The target is a helix-turn-helix transcriptional regulator from Acinetobacter.

Target sequence: MDKMNKESLANSLMSIVDALSCIVGKNIEVVIHDLTNPNHSIIKILNGHLSGRKEGDSVLNIPDHDLGSIGLLVDQNKNVSNPQVFKGYETKVAGRIFTSSTVIYKDENQQPIFAMCFNADQKILETAKNLLSQLLPRDESLAIEESEHTLQKKIAEIIHFALPQHNILNTKRSKAEKIEIVKVMQTQGLFLVRGGVEAAANALGVTRYTIYNYLEEIKTKPI

Starting nanobody, numbered sequentially along the chain: QVQLQESGGGLVQAGGSLRLSCAASGIDLNRNLMAWYRQTPGKQRERIAIIFSRGITSYVDSVKGRFTISRDDAKNTMYLQMNSLIPEDTAVYYCNLKTIKDNEVQQFWGRGTQVTVSS

Backbone model:
């Protein structure tokens, strides 16, 4: 890889993060990794207090289920785009839930050279959601309780209908199989009801963010 | 189809050594993230050593300098050399492999092997 090309890319990424520093909220961590120096990969970080990280820290201290971080370190060697983008995946760190996205830049030999990672702390959003819920009228909560019984029955019926078409006893399902099940759930109106996304995620053993990603795939790439 | 099988656990005196092996079938470990975890009773499973697709290794502080993770790509086998063992190392040790398929993390676990360090 050309030294000028790598240096030019690094300058571009640093400029992007500088531009973001004035507008991103304190709940969003932004990290630039130099993956050619993995033991001291972080060359720029905004809001590192969210993860406890700082400049000079290593990409090698990854969370167990972080799709973006694992994508930086696993040789996929398939027909993946450059840069490669993982969008809207869930990261769990010390009991906190982050919504994350990662962009991986690779050289001509498909070797990662830089990454830009975004981690949004969901705790602040959950707190705001809970506060807004406490402001709802009390008479609405009684109506919600009655419709909640009907809603849960409807959700269970849709899930039961969607799963028997794909062998309910099979606990190992491919992504393509899960997407087909999500298609059936969508046709049955599951995602028009409150709690439908969470119910689908539980039924398929995935996160809510995985369900949203599947729905986006169905919308943009009809299977 | 992917299987991980640990071996080499057992009873050992403090100050002794053991070498754990993890044989993989159905997937190449040289392209993937491999790790050793351990679990003591009543505690959460802890990742103690990790080896990346390019052979770069990382360890938790409690085992640095005493444990060495390695792999033999020809045998598709990962190893953990454990030296200077102490009773606190007593645990069930698990082999773990992580890969990405269809933009999702897949992980595979071995059955575990018991290591007991007597004083």

All structures and binding effects here are model predictions, and experiments might show something different.

## Candidate 1: position 52

Changing binder Phe52 to Gly in CDR2 is predicted to be neutral, so the starting design remains the template, the best design so far. The phenyl ring rests against target Leu60 and Leu73, whereas glycine only grazes Leu73. Neighboring binder Ser53 gains a backbone-to-backbone hydrogen bond with target Leu73 and contact with Val74, which may offset the lost packing.

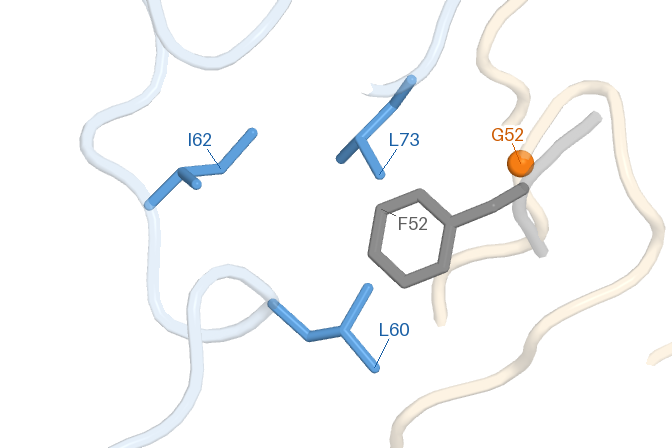
Binder Phe52 to Gly, with the old side chain in gray, the new residue in orange, and target Leu60, Ile62 and Leu73 in blue. The close-ups each come from a single predicted structure, whose polar contacts are dashed; the text goes by what most predictions agree on, which may be fewer bonds.

## Candidate 2: position 102

With binder Asp102 to Asn in CDR3, predicted binding is about the same, and the change is not kept. Neither residue makes a lasting contact with the target, which probably explains why removing the negative charge matters little.

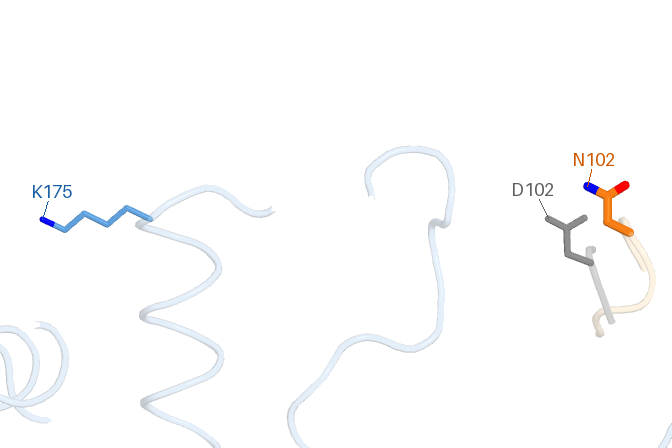
Binder Asp102 to Asn, shown with target Lys175.

## Candidate 3: position 31

Binder Arg31 to Asn in CDR1 is predicted to be neutral and is not adopted. Arginine lies against target Asp75, and their backbones share a hydrogen bond. Asparagine instead contacts target Val74 in a shifted pose. Binder Ile100 reaches target Phe86 while binder Gln107 loses its hydrogen bond to target His65, so gains and losses may cancel.

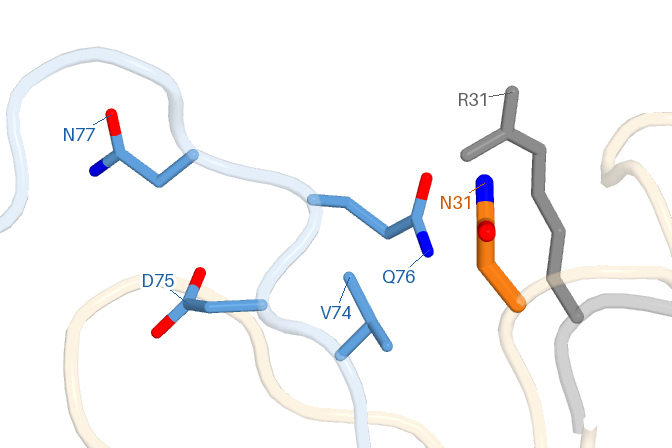
Binder Arg31 to Asn, with target Val74, Asp75, Gln76 and Asn77.

## Candidate 4: position 53

Changing binder Ser53 to Thr in CDR2 leaves predicted binding essentially unchanged, and the template stands. Serine hydrogen-bonds to the backbone of target Leu73. Threonine, with its extra methyl group, instead sits against target Val74 and Asp75, apparently an even trade of a polar bond for packing.

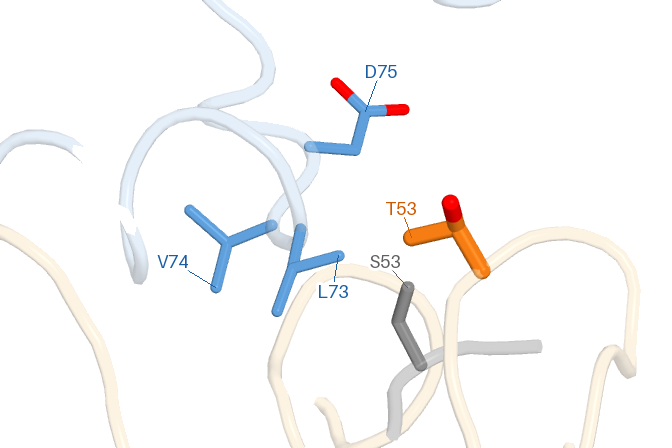
Binder Ser53 to Thr, with target Leu73, Val74 and Asp75.

## Candidate 5: position 98

Binder Lys98 to Leu in CDR3 is predicted to weaken binding, so lysine stays. Its long, positively charged side chain touches both acidic Asp64 and hydrophobic Ile70 on the target. The branched, uncharged leucine may suit this mixed surface less well, but the candidate cannot be placed reliably on the target, so its contacts are unknown.

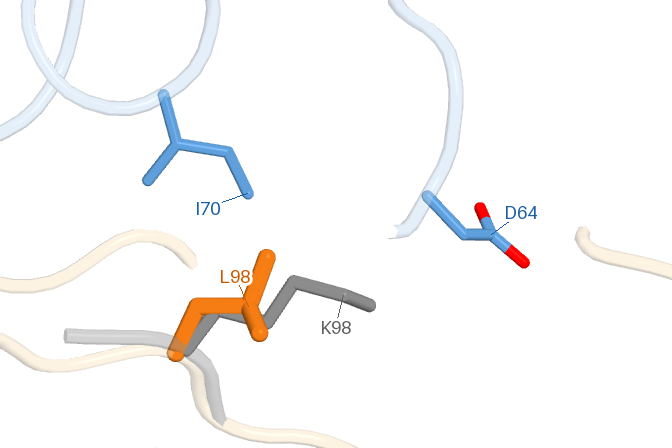
Binder Lys98 to Leu, overlaid on the template's pose, with target Asp64 and Ile70.

## Candidate 6: position 58

The candidate carrying binder Ser58 to Lys in CDR2 is predicted to bind about as well as the template, which is retained. Lysine preserves serine's contact with target Leu60 and extends to Asn61, adding packing and a hydrogen bond. The bond between binder Gln107 and target His65 disappears, possibly cancelling that gain.

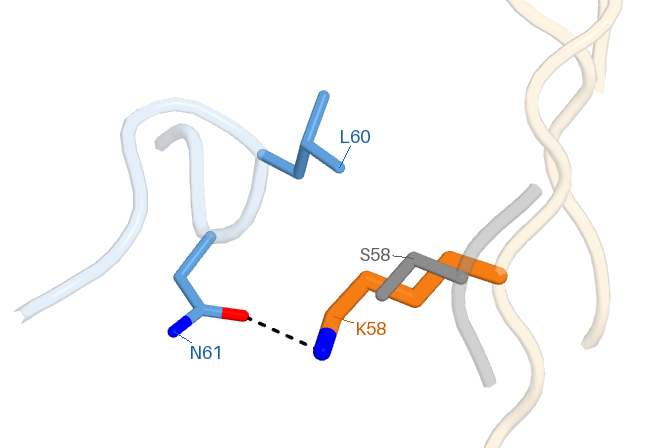
Binder Ser58 to Lys, with target Leu60 and Asn61.

## Candidate 7: position 31

Binder Arg31 to Ser in CDR1 is predicted to be neutral and is not carried forward. Serine gives up arginine's packing against target Asp75 but keeps the hydrogen bond between their backbones. Together with the asparagine result, this suggests that the template needs neither length nor positive charge here.

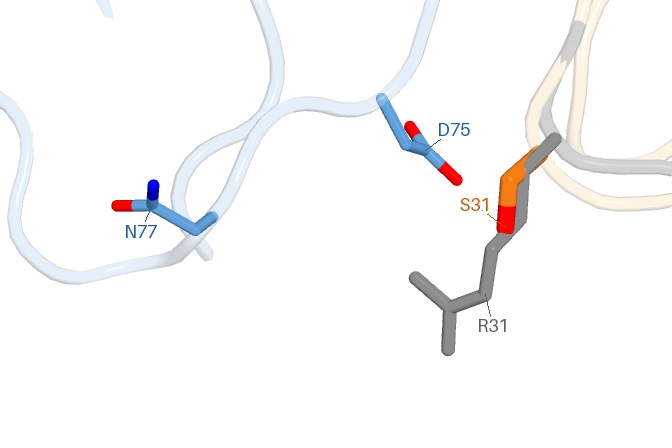
Binder Arg31 to Ser, with target Asp75 and Asn77.

## Candidate 8: position 103

Changing binder Asn103 to Ile in CDR3 is predicted to impair binding, and asparagine is retained. Asparagine only brushes target Leu67 and Phe86, and the isoleucine candidate has no dependable modelled position on the target. Such light contacts do not explain the loss. One possibility is that the loop needs a backbone shape that a β-branched residue adopts less readily.

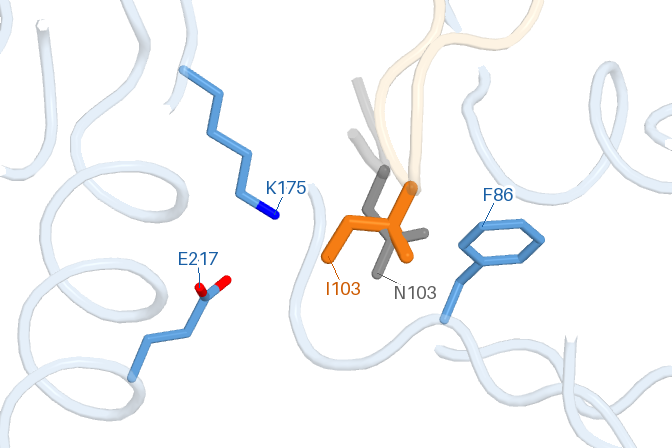
Binder Asn103 to Ile, overlaid on the template's pose, with target Phe86, Lys175 and Glu217.

## Candidate 9: positions 50 and 52

Together, binder Ile50 to Thr and Phe52 to Val in CDR2 are predicted to be neutral, leaving the template as it is. Ile50 has no persistent target contact, and threonine only skims target Leu60. Valine keeps phenylalanine's contact with target Leu73 but not with Leu60. A new hydrogen bond from the backbone of binder Thr57 to target Asn39 may compensate.

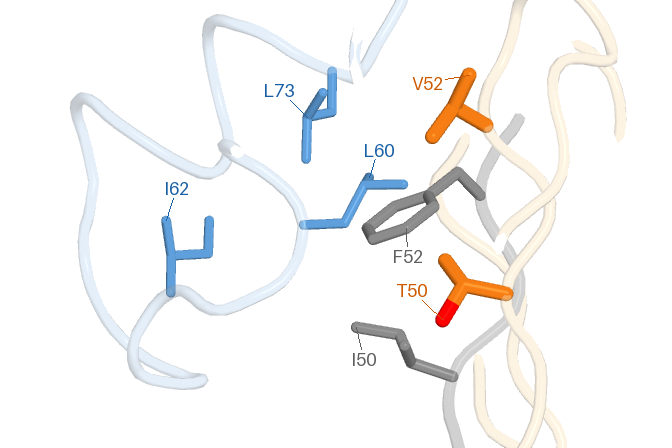
Binder Ile50 to Thr and Phe52 to Val, with target Leu60, Ile62 and Leu73.

## Candidate 10: positions 30 and 33

Binder Asn30 to Ser and Leu33 to Ala, both in CDR1, are jointly predicted to strengthen binding, and this candidate becomes the template. Position 30 has no stable target contact before or after. Leu33 lightly touches target Ile62, Ile70 and Val74, while alanine grazes only Val74.

The larger differences lie elsewhere, as the pose shifts. Binder Ser53 meets target Val74, and binder Asn103 hydrogen-bonds to target Gln84. Binder Ile100 moves from target Leu67 and Ile70 to Phe86, and binder Lys98 leaves target Asp64. A smaller residue at position 33 may let the nanobody settle differently, but neither change is tested alone.

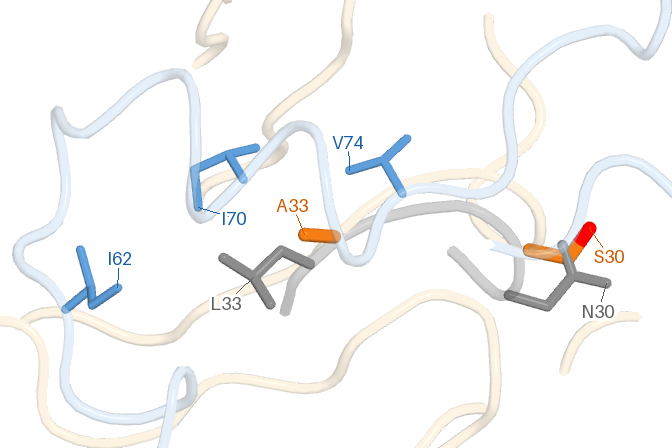
Binder Asn30 to Ser and Leu33 to Ala, with target Ile62, Ile70 and Val74.

## Candidate 11: position 58

With binder Ser58 to Lys in CDR2 of the new template, predicted binding is much stronger, and the change is carried forward. Serine simply rests against target Leu60. Lysine keeps that contact, hydrogen-bonds to the backbones of target Leu60 and Ile62, and forms a salt bridge with Asp64. Backbone carbonyls beside a carboxylate make a favorable site for its ammonium group.

The pose shifts again. Binder Arg31 bonds to the backbone of target Gln76, binder Ser53 pairs backbones with target Leu73, and binder Ile100 regains target Leu67. Binder Tyr37 loses target Asp64, and binder Phe52 loses target Leu60. Because the same change is predicted to be neutral in candidate 6, its benefit appears to depend on the altered CDR1, which may help lysine reach this site.

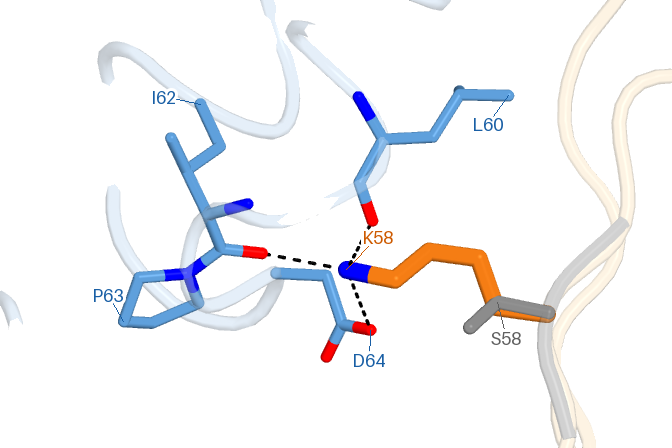
Binder Ser58 to Lys, with the earlier binder overlaid on the new pose, and target Leu60, Ile62, Pro63 and Asp64.

## Candidate 12: positions 54 and 102

Combining binder Arg54 to Phe in CDR2 with Asp102 to Met in CDR3 is predicted to be strongly deleterious, and neither is kept. Arginine forms a salt bridge with target Asp75. Phenylalanine lies against target Leu73, Asp75, Gln111 and Pro112 but cannot pair with the charge. Position 102 makes no lasting contact in either form.

As the pose shifts, binder Lys58 loses its bonds to target Ile62 and Asp64, and binder Arg31 its bond to target Gln76. New contacts, including a hydrogen bond from binder Asn32 to target Gln76, apparently do not compensate. The lost salt bridges are a plausible cause, although the two changes cannot be separated.

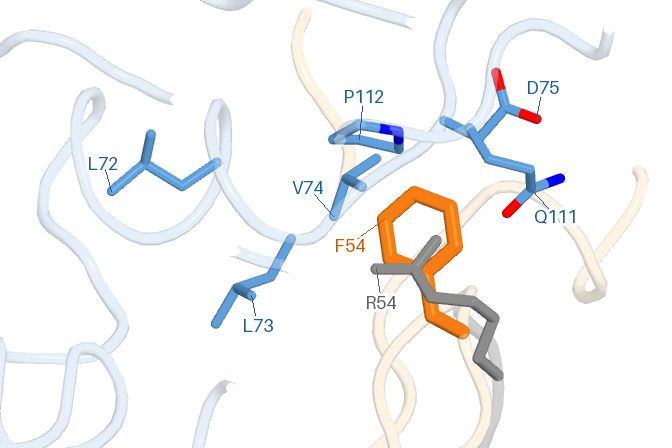
Binder Arg54 to Phe, with target residues including Leu73, Asp75, Gln111 and Pro112.

## Candidate 13: positions 54 and 100

The candidate with binder Arg54 to Lys in CDR2 and Ile100 to Val in CDR3 is predicted to bind far worse, so the template stands. In the template, Arg54 pairs with target Asp75, and Ile100 nestles against target Leu67, Ile70 and Phe86. Lysine keeps the charge but lacks the guanidinium group, and valine is one carbon smaller. Either could loosen the fit, but no reliable pose emerges to show how.

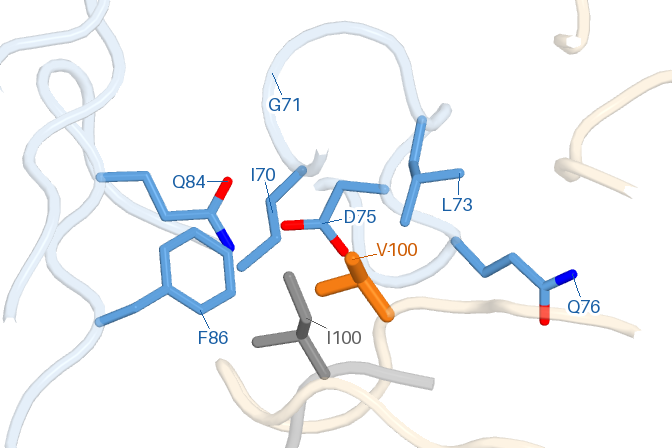
Binder Ile100 to Val, with target residues including Ile70, Gln76 and Phe86.

## Candidate 14: position 105

Binder Val105 to Leu in CDR3 is predicted to improve binding and joins the template. Valine contacts only target Leu67, while the longer leucine also reaches Asp66 and Ile70, probably covering this largely hydrophobic patch more fully. Binder Asn103 makes hydrogen bonds to target Gln84 and the Val85 backbone, and binder Glu104 to target Tyr214, all of which may contribute. Binder Ile56 loses contact with target Leu60.

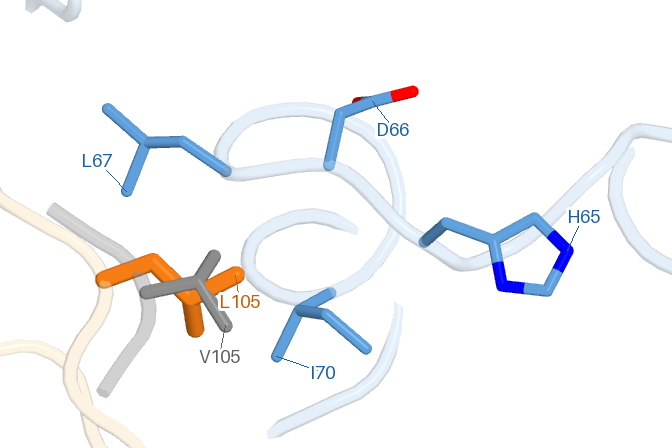
Binder Val105 to Leu, with target His65, Asp66, Leu67 and Ile70.

## Final design

Candidate 14 is the best design overall and is predicted to bind far better than the starting nanobody, with a confidently modelled interface. It carries Asn30 to Ser, Leu33 to Ala, Ser58 to Lys and Val105 to Leu.

Final sequence: QVQLQESGGGLVQAGGSLRLSCAASGIDLSRNAMAWYRQTPGKQRERIAIIFSRGITKYVDSVKGRFTISRDDAKNTMYLQMNSLIPEDTAVYYCNLKTIKDNELQQFWGRGTQVTVSS

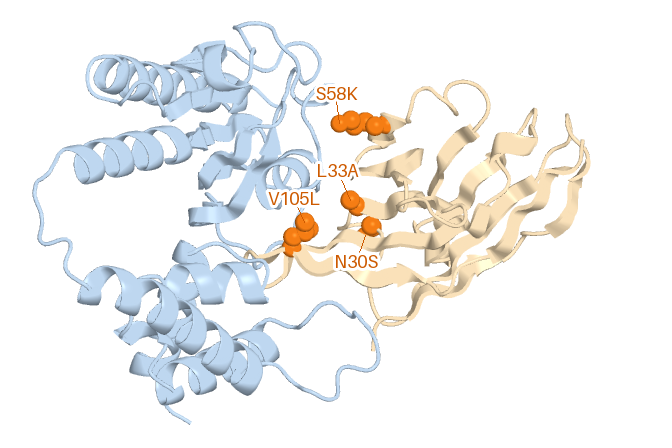
The final complex, with the target in pale blue, the binder in pale orange, and side chains that differ from the start as orange spheres.

## What the predictions favor

The predictions favor positive charges facing the target's acidic loops. Binder Lys58 and framework Arg47 pair with target Asp64, and binder Arg54 with target Asp75. The predicted benefit of Lys58 appears only alongside the small CDR1 residues Ser30 and Ala33.

They also favor large aliphatic side chains at binder positions 100 and 105, covering target Leu67 and Ile70, with binder Ile100 extending to target Phe86. Polar binder residues add hydrogen bonds: Ser53 to the target backbone at Leu73 and Asp75, Asn103 to the strand at Gln84 and Val85, and Glu104 to Tyr214.

Binder positions 31, 50, 52, 53 and 102 tolerate the changes tried on the starting design, though that tolerance may not carry over to the final pose. The predictions argue against Lys98 to Leu and Asn103 to Ile, which replace polar binder residues with hydrophobic ones. They argue most strongly against both paired changes that remove binder Arg54, including the seemingly conservative Arg54 to Lys with Ile100 to Val.